Fitting a minibinder to a bacterial DUF1398 protein

A tryptophan sits on a helix of our target, a bacterial DUF1398 domain-containing protein, at a site otherwise made of strands and loops. Here we follow a 63-residue minibinder as it is mutated against that protein. Every structure and binding effect below is computed rather than measured, so however believable, each remains a prediction.

The target sequence: MNAIELVQGAMKKAEKIRPKVGGFPYLAECMREAGVLKNVWTLPVGQSTFWTSAGVISVTNSPMVSGFHEVPVFDQEALIKALRADQAGQTTFPEFLSATWEAGVISYEADFSERKVTYLGSQGESYVEAYPAVEIH

The starting binder: RRTYLFVYRIKDDDGDDVYFLLIVDDDMTDEEIRERAREQYGPLSGRQERALDEFIRLLREAQ

Predicted starting complex, target first:
Amino acid sequence: MNAIELVQGAMKKAEKIRPKVGGFPYLAECMREAGVLKNVWTLPVGQSTFWTSAGVISVTNSPMVSGFHEVPVFDQEALIKALRADQAGQTTFPEFLSATWEAGVISYEADFSERKVTYLGSQGESYVEAYPAVEIH
Amino acid sequence: RRTYLFVYRIKDDDGDDVYFLLIVDDDMTDEEIRERAREQYGPLSGRQERALDEFIRLLREAQ
Repeated sequence: MNAIELVQGAMKKAEKIRPKVGGFPYLAECMREAGVLKNVWTLPVGQSTFWTSAGVISVTNSPMVSGFHEVPVFDQEALIKALRADQAGQTTFPEFLSATWEAGVISYEADFSERKVTYLGSQGESYVEAYPAVEIH
Repeated sequence: RRTYLFVYRIKDDDGDDVYFLLIVDDDMTDEEIRERAREQYGPLSGRQERALDEFIRLLREAQ
């Protein structure tokens, strides 16, 4: 099974089982079970990269910004507010991405084996948040 | 210092859209910026060089 099939299969499984609120741990466990090691979002260009046991794939969406922009200064308090709003089901994914960009995040990485998400600013800032293991069977 | 972003859509040799993305600090020299672009994308096309020239001009105007 190739990397594209691993990721697509994991996403389809997650769509069937994850709750509307608090669903990320379920998506992440589907990814881990399928052999996806990590996922990185590069926010300005809307690129999502998956490292899998079968190789690396990238999905490029429309860029969030185009042209010349000042990068927002990293604001951990604003980032945490965006995270809690999304975890409570209050934002769509595009709204979440926009809020994290406005909080100064340029990329974030989900590590599916360690169950941690790392958010990075442009000048070496970081915020790490763990999520629980869950049952998906 | 301040950090700036360029995102430009350009065509590759096969005619597909790619995004030319650079993130730089305003204390980088023009040559440091050009070298980062070449490290990230390899040799630059004429269109990429013109985009980079525009980026550097905008960066210096923002200072």

Each design mutates the best binder so far, called the template. The first template is the starting binder, which cannot be placed reliably on the target.

What does L5N+L58D do? Binder residues L5, in the first strand, and L58, in the second helix, have no known contacts yet.

Prediction: It is expected to hurt. There is still no reliable pose, and trading two leucines for polar residues may remove useful hydrophobic surface.

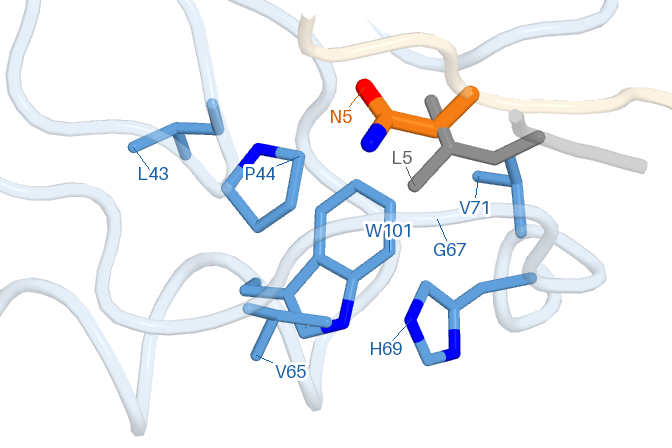
L5N near target P44, H69 and W101, with the old side chain gray, the new one orange and target residues blue. Dashes in these pictures mark polar contacts in a single prediction; some don't hold up in repeat predictions, and the text doesn't count them.

How about R2H+L59F, which changes a loop arginine and a second-helix leucine in the same unplaced binder?

Prediction: This pair is expected to hurt as well. The binder remains unplaced, so no contacts explain why.

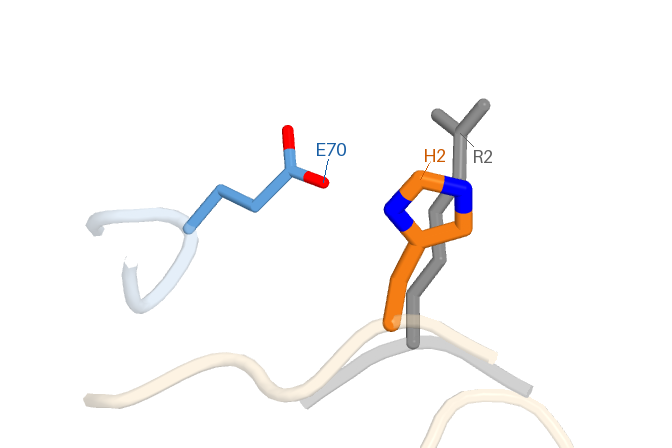
R2H beside target E70.

What happens with R2M+L5Y, which removes the loop arginine's charge and puts an aromatic ring on the first strand?

Prediction: The mutations are expected to hurt. No dependable pose emerges, and the starting binder stays the template.

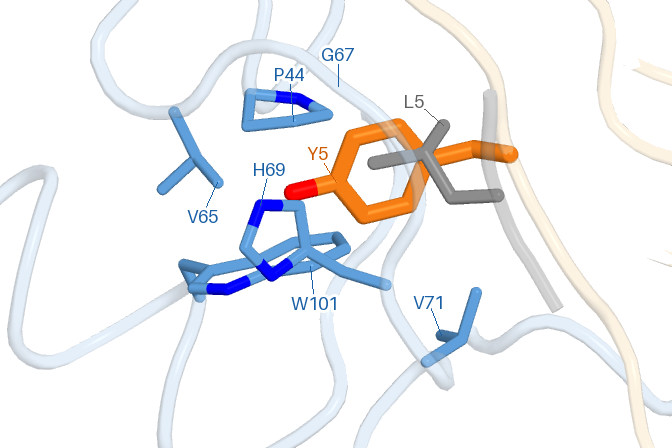
L5Y among target P44, V65, H69 and W101.

And L5I+D25R? One reshapes the first-strand leucine, while the other reverses a charge on the second strand.

Prediction: This is expected to help, and it becomes the template. The binder now has a defined pose, with I5 nestled against target P44, H69, V71 and W101 and hydrogen-bonded to H69, backbone to backbone. Isoleucine favors strands and suits a hydrophobic patch. Binder R25 makes no consistent contact, so I5 is the likelier contributor, though the two are not tested separately.

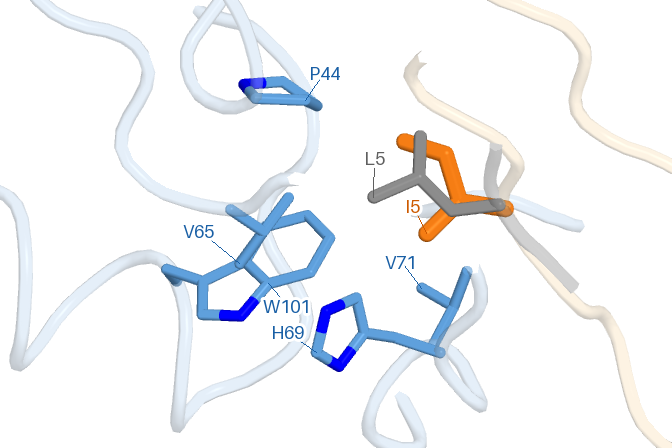
L5I among target P44, V65, H69, V71 and W101.

What follows from R1Y+V7W? Binder R1 makes a backbone hydrogen bond to target Q123. V7, in the first strand, touches target V45, V65 and S66 and pairs with the backbone of G67.

Prediction: The change is expected to hurt. The pose becomes uncertain, perhaps because tryptophan is too bulky for the valine's space.

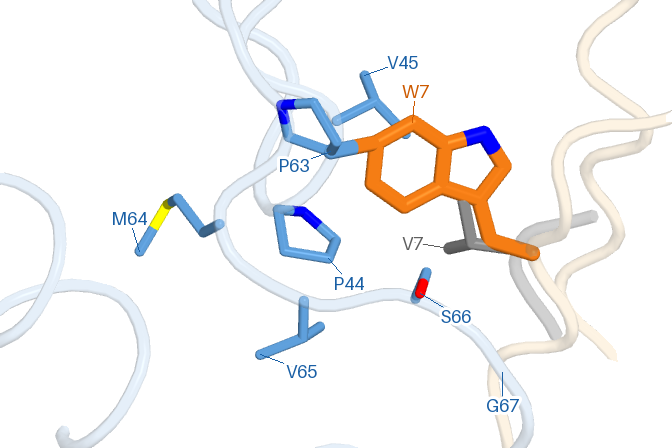
V7W near target V45, V65, S66 and G67.

Where does T3P+E61A lead? First-strand T3 touches target V71, S122 and Q123, pairs with the V71 backbone and hydrogen-bonds to S122. Binder E61, in the second helix, has no regular partner.

Prediction: Together they are expected to hurt. P3 keeps the packing and backbone pairing but loses the S122 hydrogen bond. The cost could come from that loss or from an effect of E61A within the binder.

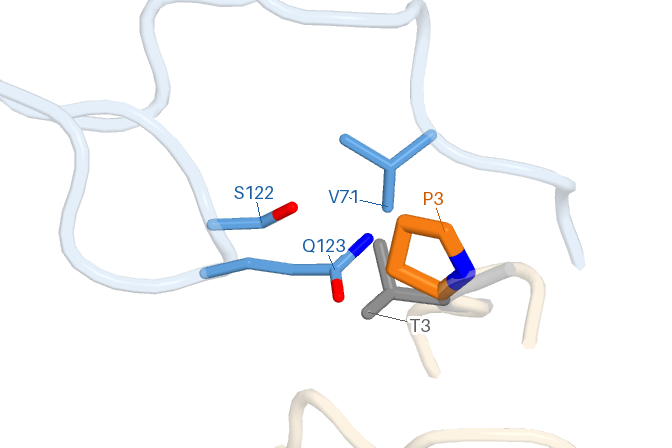
T3P beside target V71, S122 and Q123.

What about R2K+F55A? Binder R2 forms a salt bridge with target E70, and F55, in the second helix, rests on target F68.

Prediction: This design is expected to hurt binding. K2 touches E70 without the salt bridge, and A55 hardly reaches F68. Binder Y8 gains contact with target G67, but R1 and T3 lose interactions with target S122 and Q123. Poorer charge pairing and packing may both contribute.

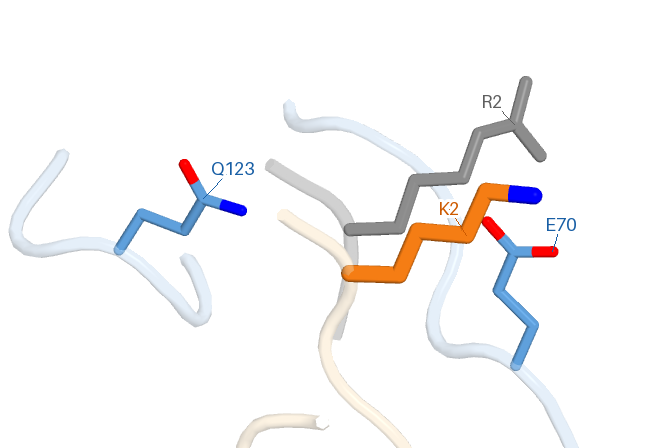
R2K with target E70 and Q123.

How does Y19V+L59S fare? Second-strand Y19 lies against target V45, T60 and P63, while binder L59 meets target F68.

Prediction: It is expected to hurt badly. No reliable pose remains, plausibly because smaller side chains strip packing from two parts of the interface at once.

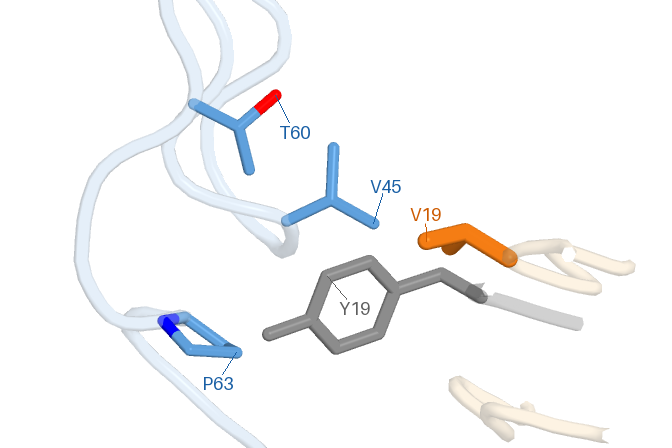
Y19V near target V45, T60 and P63.

What comes of I5H+L59R? Binder I5 occupies the patch around target P44 and W101, and L59 leans on target F68.

Prediction: These mutations are expected to hurt a great deal. The binder loses its defined placement, probably because both hydrophobic contacts now have to accommodate polar groups.

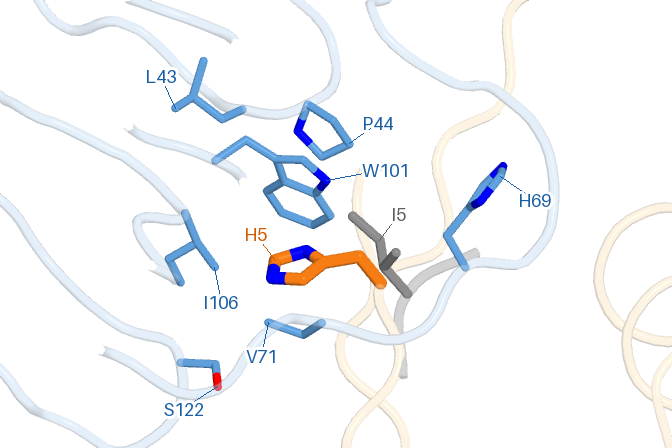
I5H among target P44, H69, V71 and W101.

What if the mutations are I5R+L58F? Binder I5 again starts beside target W101, and L58 is another helix residue touching target F68.

Prediction: The pair is expected to hurt. R5 keeps target P44, W101 and the H69 backbone pairing, and adds a hydrogen bond to the L43 backbone, but stops packing against H69 and V71. F58 still meets F68. Binder residues 7 to 9 gain contacts while R1 and T3 lose some. Arginine's long stem may only partly replace isoleucine.

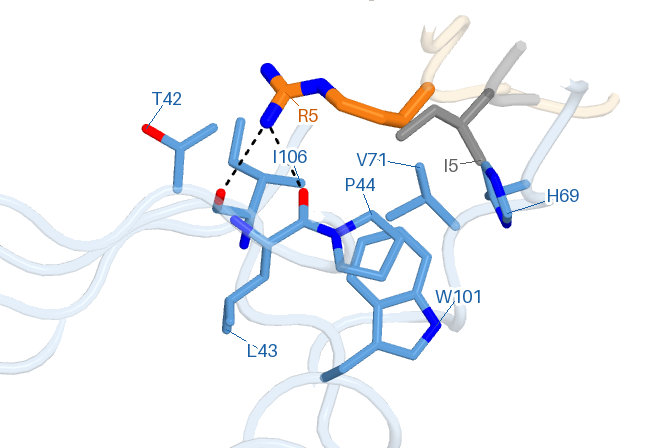
I5R near target L43, P44, H69 and W101.

How does L58F+A62G play out? Both original residues sit in the binder's second helix, against target F68.

Prediction: It is expected to hurt severely, and the pose is no longer dependable. Since F58 is compatible with a pose in the previous design, suspicion falls on glycine, which removes a contacting methyl group and tends to loosen helices.

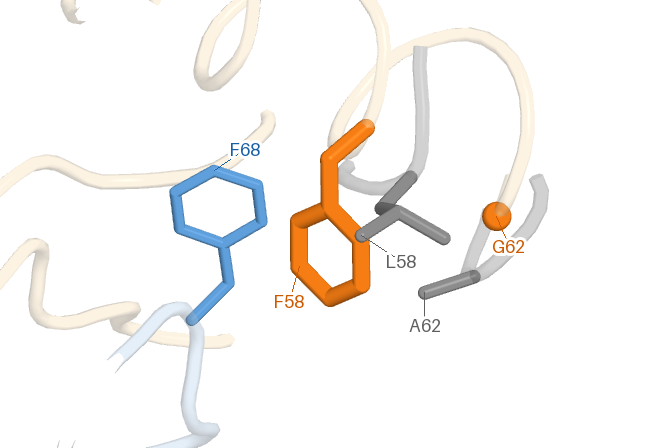
L58F+A62G around target F68.

What is the effect of Y4S+V7L? On the binder's first strand, Y4 contacts target F68 and E70, and V7 contacts target V45, V65 and S66.

Prediction: This combination is expected to hurt greatly. The binder cannot be placed with confidence. Losing the aromatic ring, fitting in a longer leucine, or both could be responsible.

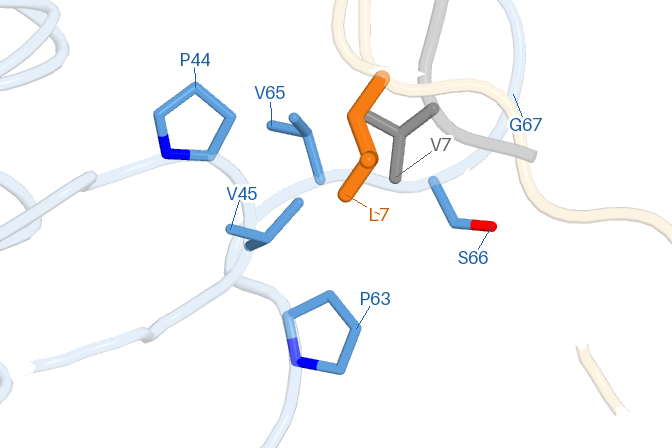
V7L laid onto the template's pose, near target V45, V65 and S66.

And F6Y+V7S? Binder F6 only grazes target G67, while its neighbor V7 has both side-chain packing and a backbone bond to G67.

Prediction: Binding is expected to stay about the same, so the template is kept. S7 retains the backbone bond but loses its packing, whereas Y6 settles against target G67 and F68. Binder T3 trades packing for a hydrogen bond at target Q123. The gains and losses may cancel.

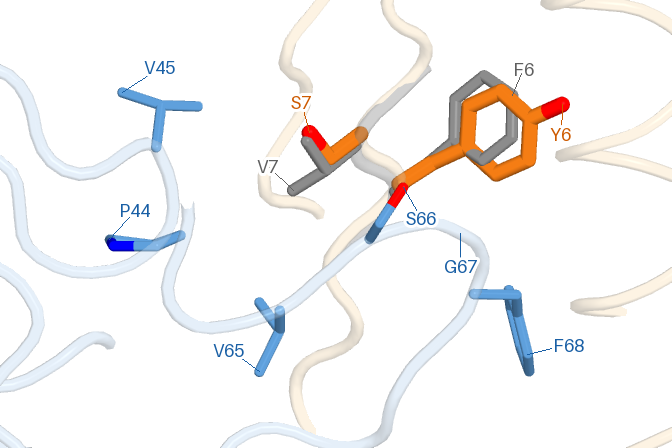
F6Y+V7S with target V45, V65, G67 and F68.

What does T3H+V7E bring? Binder T3 and V7 pair with the backbones of target V71 and G67, respectively.

Prediction: It is expected to hurt. The pose turns uncertain. Glutamate may sit poorly beside target V45 and V65, though histidine's share is unknown.

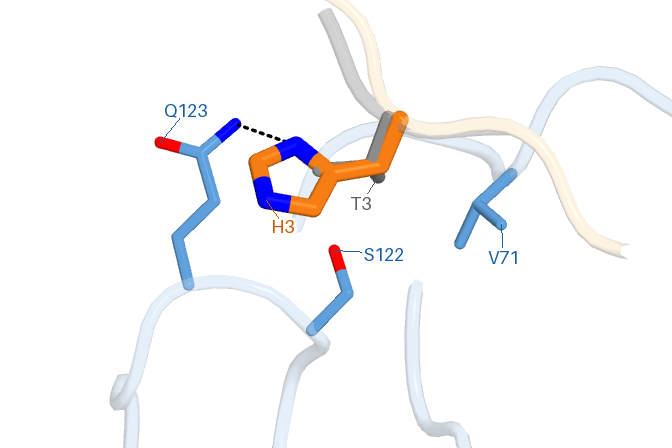
T3H beside target V71, S122 and Q123.

How about L58S+L59M, which replaces both helix leucines that touch target F68?

Prediction: The swap is expected to hurt substantially, leaving no trustworthy pose. Methionine is still hydrophobic, but it is flexible and serine is small and polar, so the pair probably covers the ring less well.

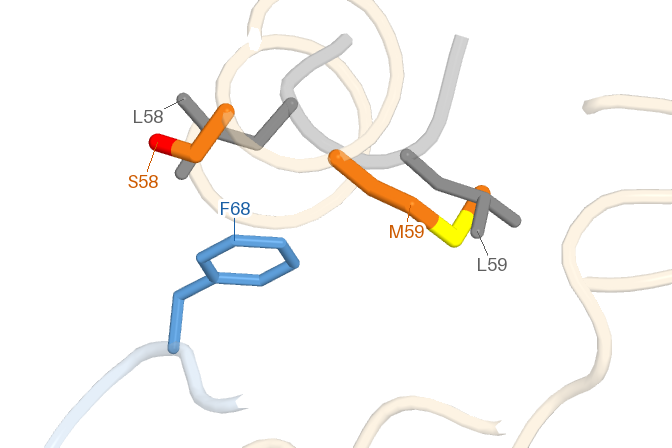
L58S+L59M around target F68.

What happens with T3P+L21W? Binder T3 sits against target V71, S122 and Q123, and second-strand L21 touches target P44 and V45.

Prediction: This is expected to help greatly, and it becomes the template. W21 lies against target T42 and V45, while P3 keeps threonine's contacts apart from the S122 hydrogen bond. Binder I5 gains target V65 and binder I23 gains V71, although V7 loses S66. Because T3P also appears in an unfavorable design, the broad hydrophobic face of tryptophan is the likelier source of the gain, but neither mutation is tested alone.

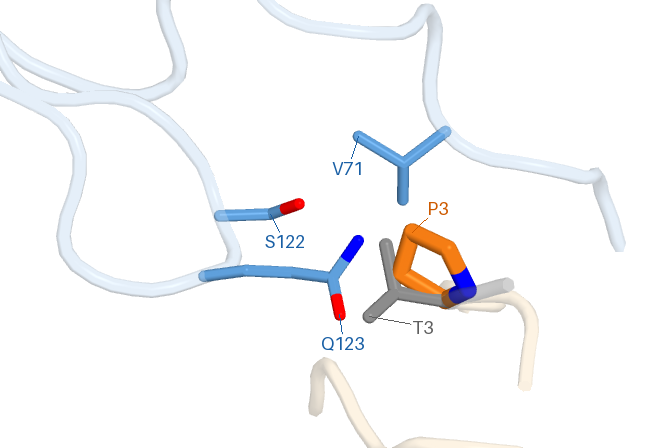
T3P with target V71, S122 and Q123.

Where does I5Y+L59I take this template? Binder I5 now contacts target P44, V65, H69, V71 and W101, and L59 still meets F68.

Prediction: It is expected to hurt sharply. Y5 keeps most contacts and adds a hydrogen bond to the target V65 backbone, and I59 stays on F68. However, binder positions 5 and 23 both lose target V71, and V7 loses V65. The larger ring may disturb the surrounding fit.

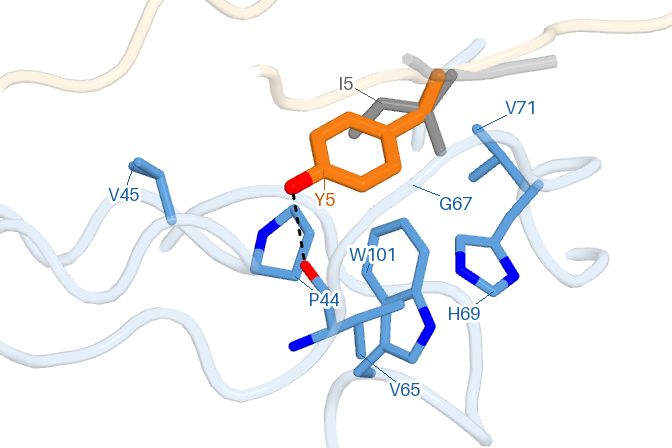
I5Y among target P44, V65, H69, V71 and W101.

What about V24A+R47D? Neither V24, in the binder's second strand, nor R47, in its second helix, consistently touches the target.

Prediction: The pair is expected to help, and it becomes the template. The new residues make no steady contact either. Elsewhere, binder F6 gains target G67 and F68, V7 regains S66, and P3 loses S122. A small shift within the binder is possible, but the contacts do not reveal the cause.

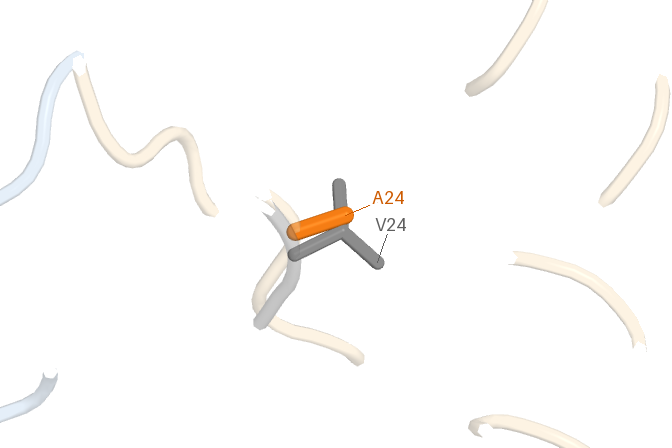
V24A, with no target residue close enough to draw.

That last design is the best overall, with far better predicted binding than the start. It carries T3P+L5I+L21W+V24A+D25R+R47D, and its interface is modelled with confidence.

The final binder: RRPYIFVYRIKDDDGDDVYFWLIARDDMTDEEIRERAREQYGPLSGDQERALDEFIRLLREAQ

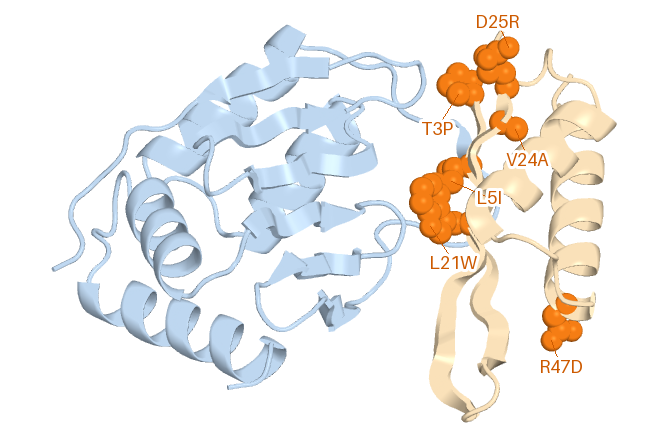
The whole final complex, with the target pale blue, the binder pale orange and side chains that differ from the start as orange spheres.

For this target, the predictions favor a binder strand whose positions 3, 5 and 7 pair with the backbones of target V71, H69 and G67. Isoleucine is the preferred residue tried at position 5, facing the hydrophobic patch around target P44 and W101. Position 3 accommodates threonine or proline. Position 7 appears to suit a compact residue, either valine or, alongside F6Y, serine. Nearby, binder R2 supplies a salt bridge to target E70, and aromatic Y4 and F6 touch target F68.

The predictions also favor hydrophobic cover on both sides of that strand. Binder F55, L58, L59 and A62 gather around target F68. On the second strand, aromatic Y19 and W21 cover target V45 and its surroundings, I23 reaches target V71, I106 and S122, and R25 meets Q123.

The changes to avoid, with the caution that all were tried in pairs, are polar or aromatic residues at position 5, bulk or charge at position 7, loss of the rings at positions 4 and 19, and smaller or charged side chains around target F68. An extra hydrogen bond is not expected to make up for a poorer hydrophobic fit beside target W101.